A glutamine in a short loop, just past the end of a helix, is the landmark of this site on the C-terminal domain of a Moraxellaceae antirepressor protein. The binder is an antibody Fv. All structures and binding outcomes here come from a structure prediction model, not from measurement.

Target: MIQQNLPFVPVKSAGTTPSYCLSTVAKMLQLSPRKFIQWLATNHYIFKRQSQSAWEAYQSHVNSNLLTHHMIRIEHRSGEVSFEMQVRVTDKGINHFTQVLA

Starting antibody: VH: EVQLLESGGGLVQPGGSLRLSCAASGFTFSKYAMSWVRQAPGKGLEWVSAIKKTADITYYADSVKGRFTISRDNSKNTLYLQMNSLRAEDTAVYYCAKLPSLADGEGFWGQGTLVTVSS VL: DIVMTQSPDSLAVSLGERATINCKSSQSLYLNFKKKNALAWYQQKPGQPPKLLIYWASTRESGVPDRFSGSGSGTDFTLTISSLQAEDVAVYYCQQYRSYPFTFGQGTKVEIK

Here is the predicted structure of the unmutated complex.
Amino acid sequence: MIQQNLPFVPVKSAGTTPSYCLSTVAKMLQLSPRKFIQWLATNHYIFKRQSQSAWEAYQSHVNSNLLTHHMIRIEHRSGEVSFEMQVRVTDKGINHFTQVLA
Amino acid sequence: EVQLLESGGGLVQPGGSLRLSCAASGFTFSKYAMSWVRQAPGKGLEWVSAIKKTADITYYADSVKGRFTISRDNSKNTLYLQMNSLRAEDTAVYYCAKLPSLADGEGFWGQGTLVTVSS
Amino acid sequence: DIVMTQSPDSLAVSLGERATINCKSSQSLYLNFKKKNALAWYQQKPGQPPKLLIYWASTRESGVPDRFSGSGSGTDFTLTISSLQAEDVAVYYCQQYRSYPFTFGQGTKVEIK
């Protein structure tokens, strides 16, 4: 199914709630990024729509403000533009994962 | 009251193996990362290994990598250290410990179990 | 690996006087997201396991007397015993939990002068 009307998920604007990429949070928690991401997937924090898709956060964890999304605009050498969603962890999420994983 | 009780120490020849156990009580064992720390006679403390709450995340000091394996059984509240290819320099009192972590600051130590590696 | 260096190696202090032990780390122990330093202090008496005194550089563990205090940040840390008592004769260790592998200082022996 091709979805032309995919909503552009709002990304944290300047001066609002800070967020951190998964690899940065893994390092804060003394974990390898691979193990952290695998744990997040296994425990239903993140998922992929298809095997080669970017990771996405489950909506319940977005609603509870543990995770958020950051949209990245990618301009390819061909001139083609694509959008990629990046899962980010909020300050609340860091505190949560510290309690669960540290 | 919190208790950590080590067992399994003894005299072993170089190249031999031992398995240490640590029985935990008085706290929710499954909520904490656990460590082994050793102290050679008359020497200081050396951290040996740690295992996180998820039993598949482990860390080792370089001096023991490839020879020692830390594990835990949360259903039995027990921490283990499998020690293979033992060397004279592994001779020490081995402590089971919960060390301060990023999540909490509490620290608990067992009384230790002596491992002597001698020909 | 983060190397922890204590000074002095041994210290003799009269009863009731102040004892000061220094600990230096080869890398900063500060964690920005915690706004704290991942540094602990332990006391070990002969024939006993270590006992936690201080964590997060300056937070006293429950049941530890007020005369024990920790200070410092980054790479330089201090354990102070404000009025040394006979039961404080022990070896003291600093320990970092900033990064694996966790590491201890070499120890400082405190004695009565």

H: and L: mark the heavy and light chains, each numbered sequentially; target residues have no prefix. That glutamine is Q30, whose backbone initially hydrogen-bonds with H:Y59, L:Y97 and L:R98. Each trial mutates the reference, the best design so far.

## Trial 1

What does H:D56->I do, replacing a CDR-H2 aspartate with no stable target contact?

Prediction: Computed binding is essentially unchanged, and the reference stays. Isoleucine finds no lasting partner either, although H:L102 now touches L29.

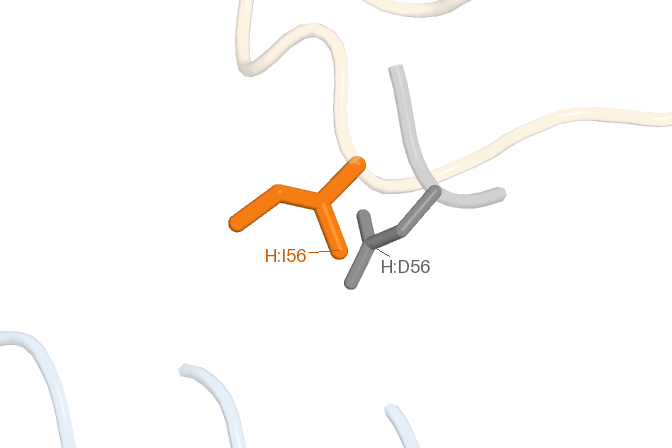
H:D56->I, with no target residue close enough to draw; close-ups show old side chains gray, new ones orange and target residues blue. Dashes in these pictures mark polar contacts in a single prediction; the text follows the consensus of the predictions, so the two can differ.

## Trial 2

L:F33 in CDR-L1 rests against M28 and I94, while the backbone of L:Y97 in CDR-L3 bonds to Q30. What follows from L:F33->I with L:Y97->D?

Prediction: Predicted affinity decreases sharply, and no reliable binding pose emerges. Lost aromatic surface or the new charge could be responsible. Both mutations are dropped.

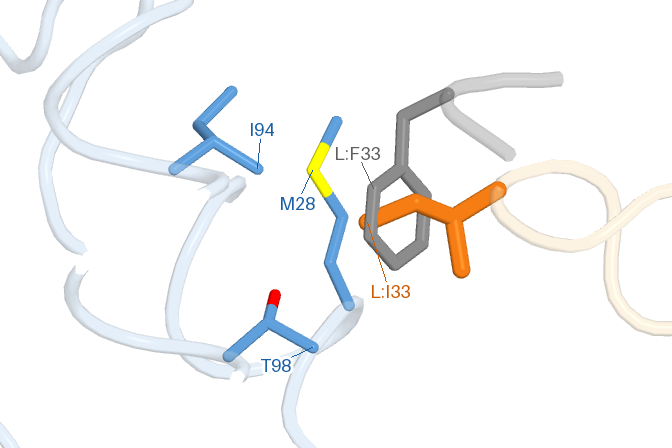
L:F33->I beside M28, I94 and T98.

## Trial 3

In CDR-H2, H:K52 grazes L29, Q30, L31, L101 and A102; H:K53 bonds to the Q99 backbone and touches V100. How do H:K52->W and H:K53->T fare together?

Prediction: The pair scores far below the reference, leaves the pose uncertain and is discarded. Removing both flexible, positive side chains may be the cause.

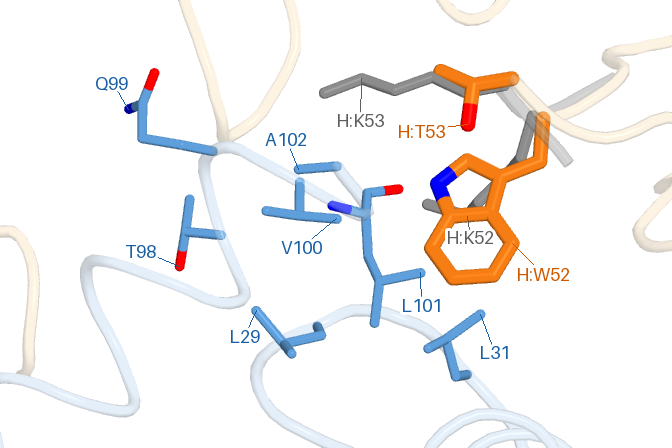
H:K52->W and H:K53->T, overlaid on the reference pose near L29, L31 and T98 to A102.

## Trial 4

H:L102 in CDR-H3 lies against Q30, and L:F33 against M28 and I94. What happens with H:L102->Y and L:F33->Y?

Prediction: The effect is strongly negative, with no dependable pose, so neither is kept. Either tyrosine might bring unwelcome bulk or polarity.

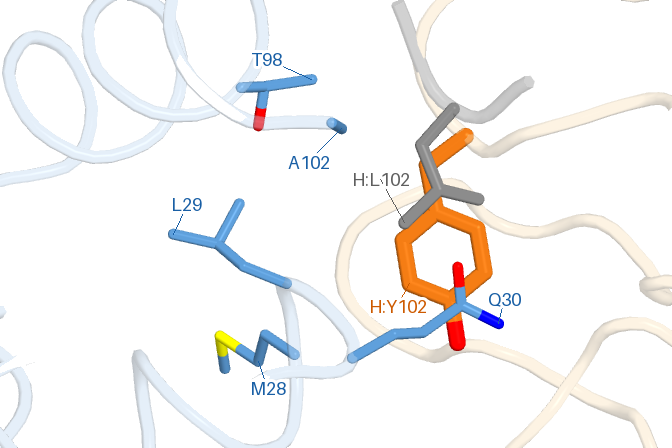
H:L102->Y near M28, L29, Q30, T98 and A102.

## Trial 5

H:Y59 in CDR-H2 bonds to the Q30 backbone, and L:F33 covers M28 and I94. What comes of H:Y59->N with L:F33->S?

Prediction: Computed binding goes down steeply, and the model cannot place the antibody reliably. The shorter side chains probably fall short of their partners, though blame cannot be divided. The reference stands.

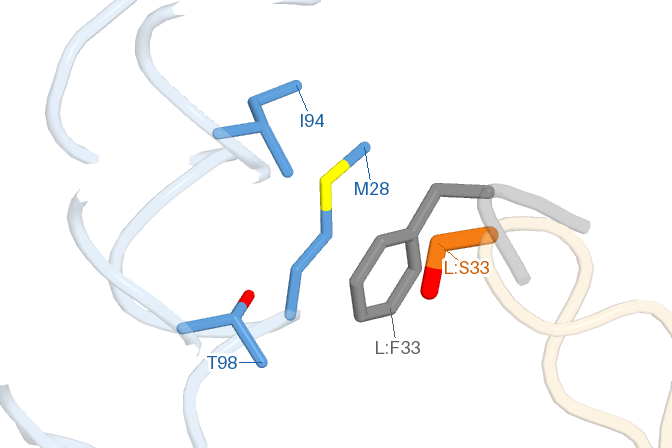
L:F33->S beside M28, I94 and T98.

## Trial 6

H:K52 only brushes L29, Q30, L31, L101 and A102. What does H:K52->R change?

Prediction: Predicted affinity increases, making this the new reference. Arginine hydrogen-bonds to the backbones of L29, Q30 and L101 and touches L31, while H:L102 gains L29. Its branched guanidinium group probably bridges carbonyls at both helix ends better than lysine's amine can.

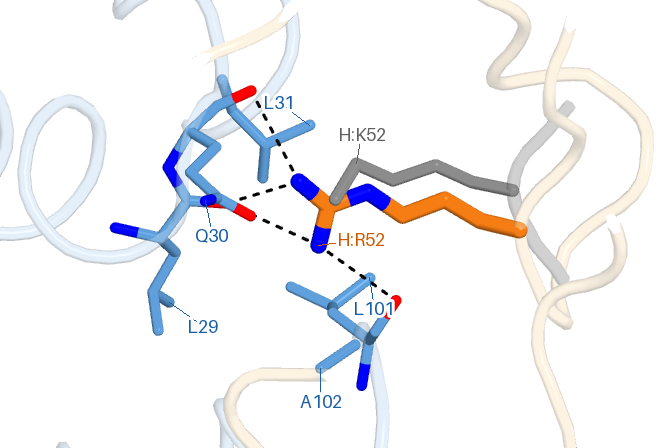
H:K52->R among L29, Q30, L31, L101 and A102.

## Trial 7

H:A103 in CDR-H3 touches Q99, and L:F102 in CDR-L3 skims Q30. How does H:A103->Q with L:F102->N compare?

Prediction: The variant is inferior by the score and is dropped. H:Q103 bonds to Q99 and touches A102, and H:K53 gains a backbone bond with A102. However, L:N102 has no stable contact, H:R52 loses its Q30 backbone bond and H:L102 leaves L29. Either mutation might shift the fit.

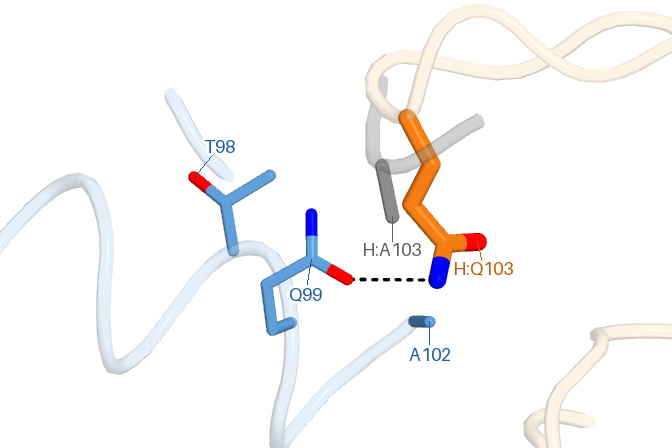
H:A103->Q beside T98, Q99 and A102.

## Trial 8

L:S99 in CDR-L3 makes only glancing contact with Q30. What is the effect of L:S99->K?

Prediction: It is negative, so serine stays. Lysine also just skims Q30. L:F33 gains T98 and L:Y100 a backbone bond to Q30, but H:R52 loses its Q30 backbone bond and H:L102 leaves both L29 and Q30. The longer side chain may disturb how the loop is held.

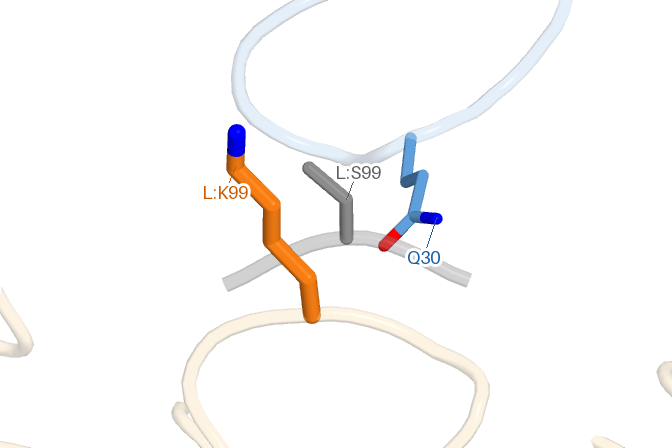
L:S99->K next to Q30.

## Trial 9

H:T54 in CDR-H2 lightly touches W39. Where does H:T54->E lead?

Prediction: Computed binding falls greatly, without a trustworthy pose, and threonine stays. So faint a contact does not explain this; a carboxylate may be costly near hydrophobic target residues.

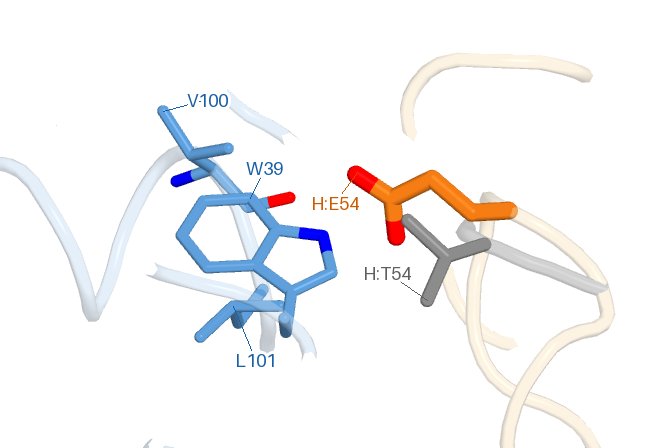
H:T54->E, overlaid on the reference pose near W39, V100 and L101.

## Trial 10

H:A103 sits against Q99. What does H:A103->D do on its own?

Prediction: It scores below the reference and is not kept. Aspartate touches Q99 and A102, but H:R52 loses its Q30 backbone bond and H:L102 loses L29. The same losses accompanied glutamine, suggesting that larger polar side chains here displace the interface.

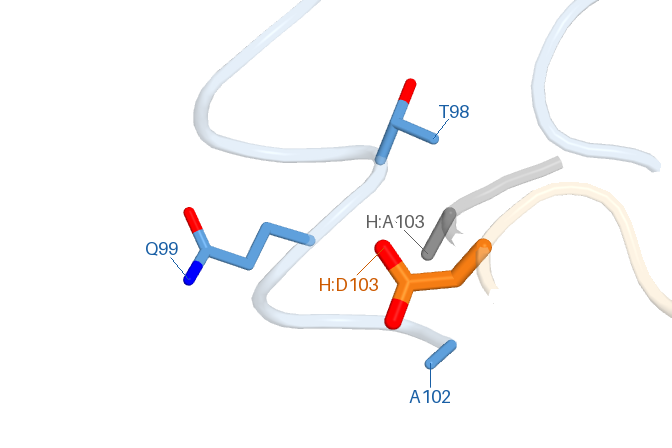
H:A103->D beside T98, Q99 and A102.

## Trial 11

H:K53 bonds to the Q99 backbone and leans on V100. How does H:K53->R fare?

Prediction: It is superior by the score and becomes the reference. Arginine keeps those contacts, extends to L101 and A102, and forms a backbone-to-backbone bond with A102, although H:A103 stops packing against Q99. Wider coverage of the target's C-terminal end likely explains the gain.

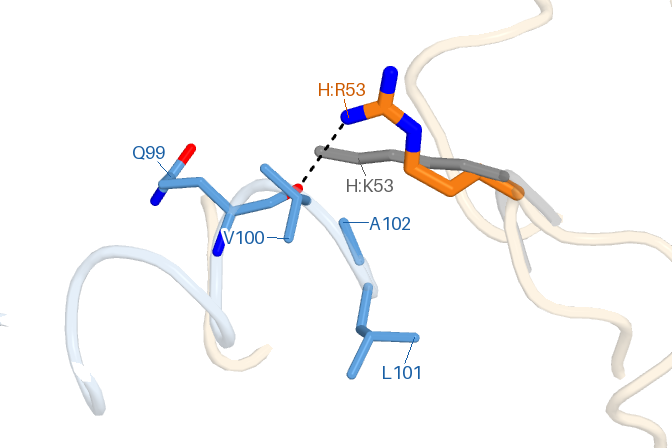
H:K53->R along Q99, V100, L101 and A102.

## Trial 12

H:R52 bonds to the L29, Q30 and L101 backbones and touches L31. What happens with H:R52->T?

Prediction: Predicted affinity decreases drastically, no clear pose remains, and arginine is retained. Threonine can hydrogen-bond, but is presumably too short to span these partners.

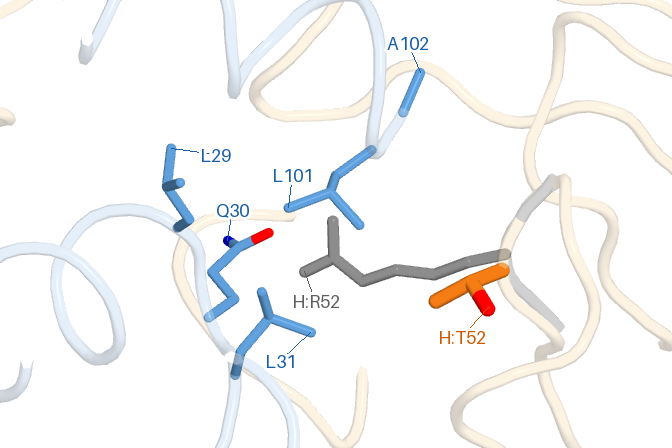
H:R52->T, overlaid on the reference pose near L29, Q30, L31, L101 and A102.

## Trial 13

H:R52 holds those backbone bonds amid leucines. What about the hydrophobic H:R52->I?

Prediction: This scores far below the reference and is discarded. Isoleucine touches only L101, and H:R53 loses L101 and A102. New contacts from H:D56 to W39 and L:S99 to Q30 do not compensate. The position appears to need long-reaching hydrogen-bond donors.

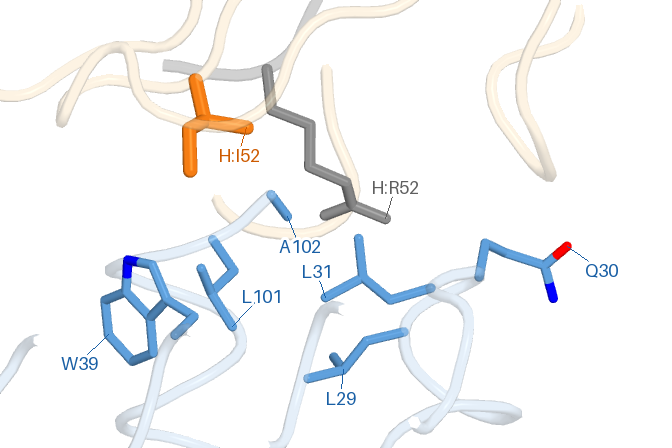
H:R52->I near L29, Q30, L31, W39, L101 and A102.

## Trial 14

H:Y32 in CDR-H1 just reaches A102. What follows from H:Y32->L?

Prediction: Computed binding holds about level, and the reference stays. Leucine has no lasting contact. H:R52 loses its Q30 backbone bond, so that loss alone probably does not explain the earlier declines.

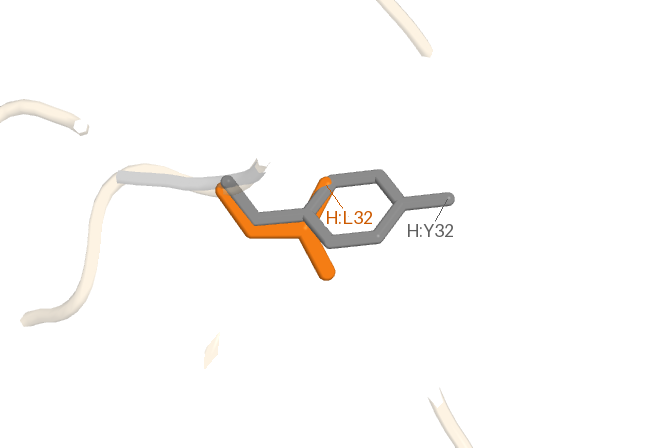
H:Y32->L, with no target residue close enough to draw.

## Trial 15

And H:Y32->F, which removes only the hydroxyl from this residue bordering A102?

Prediction: The effect is neutral, and tyrosine remains. Phenylalanine makes no stable contact, suggesting that the position is peripheral.

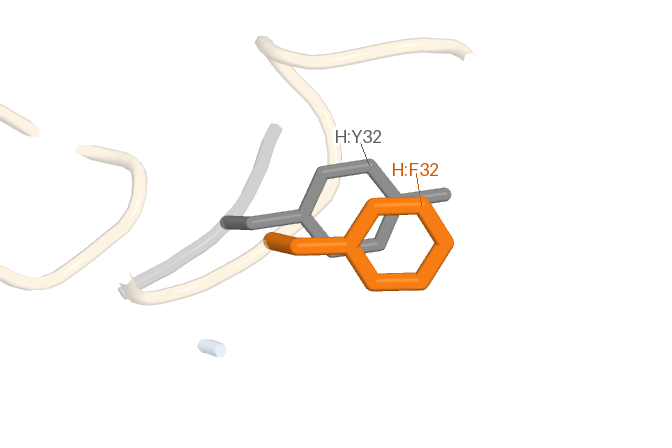
H:Y32->F, with no target residue near enough to show.

## Trial 16

In CDR-H2, H:D56 now grazes K35, and H:I57 touches L31. What do H:D56->I and H:I57->F do together?

Prediction: Computed binding goes up, and both enter the reference. H:I56 meets W39 and bonds to K35 through its backbone, while H:F57 lies against L31, K35 and F36. L:F33 gains L29, and H:R52 loses L31. Fuller coverage of this largely hydrophobic patch likely helps. H:D56->I was neutral in an earlier background, but H:I57->F is never tried alone, so the credit stays with the pair.

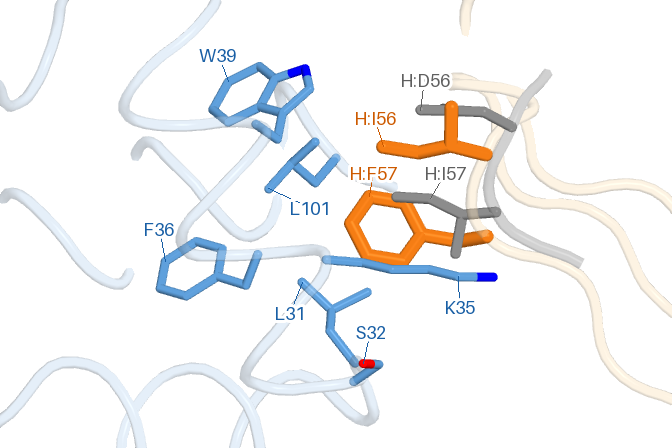
H:D56->I and H:I57->F beside L31, S32, K35, F36, W39 and L101.

## Trial 17

H:F57 nestles against L31, K35 and F36. What does adding a hydroxyl through H:F57->Y do?

Prediction: Predicted affinity decreases greatly, so phenylalanine stays. Tyrosine still touches L31 and K35 and bonds to the K35 and F36 backbones, while H:R52 regains L31. Packing against F36 disappears. The contacts hardly account for so large a drop; burying the hydroxyl may cost more than its bonds repay.

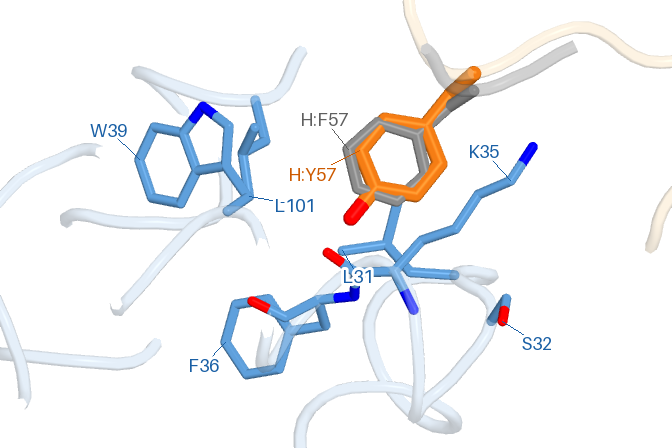
H:F57->Y beside L31, S32, K35, F36, W39 and L101.

## What the target wants

The best design, from trial 16, carries H:K52->R, H:K53->R, H:D56->I and H:I57->F. It scores far above the start, and its interface is predicted with confidence.

Final antibody: VH: EVQLLESGGGLVQPGGSLRLSCAASGFTFSKYAMSWVRQAPGKGLEWVSAIRRTAIFTYYADSVKGRFTISRDNSKNTLYLQMNSLRAEDTAVYYCAKLPSLADGEGFWGQGTLVTVSS VL: DIVMTQSPDSLAVSLGERATINCKSSQSLYLNFKKKNALAWYQQKPGQPPKLLIYWASTRESGVPDRFSGSGSGTDFTLTISSLQAEDVAVYYCQQYRSYPFTFGQGTKVEIK

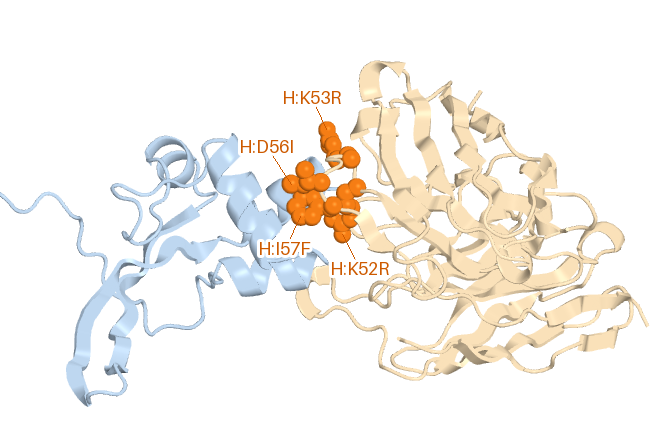
The whole final complex, with the target pale blue, the antibody pale orange and the changed side chains as orange spheres.

The predictions favor long, positively charged hydrogen-bond donors facing the helix ends: H:R52 bridging L29 and Q30 to L101, and H:R53 running along Q99 to A102. Beside them, they favor the hydrophobic pair H:I56 and H:F57 over L31, K35, F36 and W39.

Q30 remains held by H:Y59, H:L102, L:Y97, L:R98 and L:Y100, while L:F33 covers M28, L29 and I94. Keeping these looks prudent, though those that were mutated changed only in pairs. The small H:A103 and L:S99 are preferred to the replacements tried, whereas H:Y32 tolerates leucine or phenylalanine.

The predictions disfavor short side chains in place of H:R52, acids in place of H:T54 or H:A103, and a hydroxyl on H:F57, even one that adds hydrogen bonds.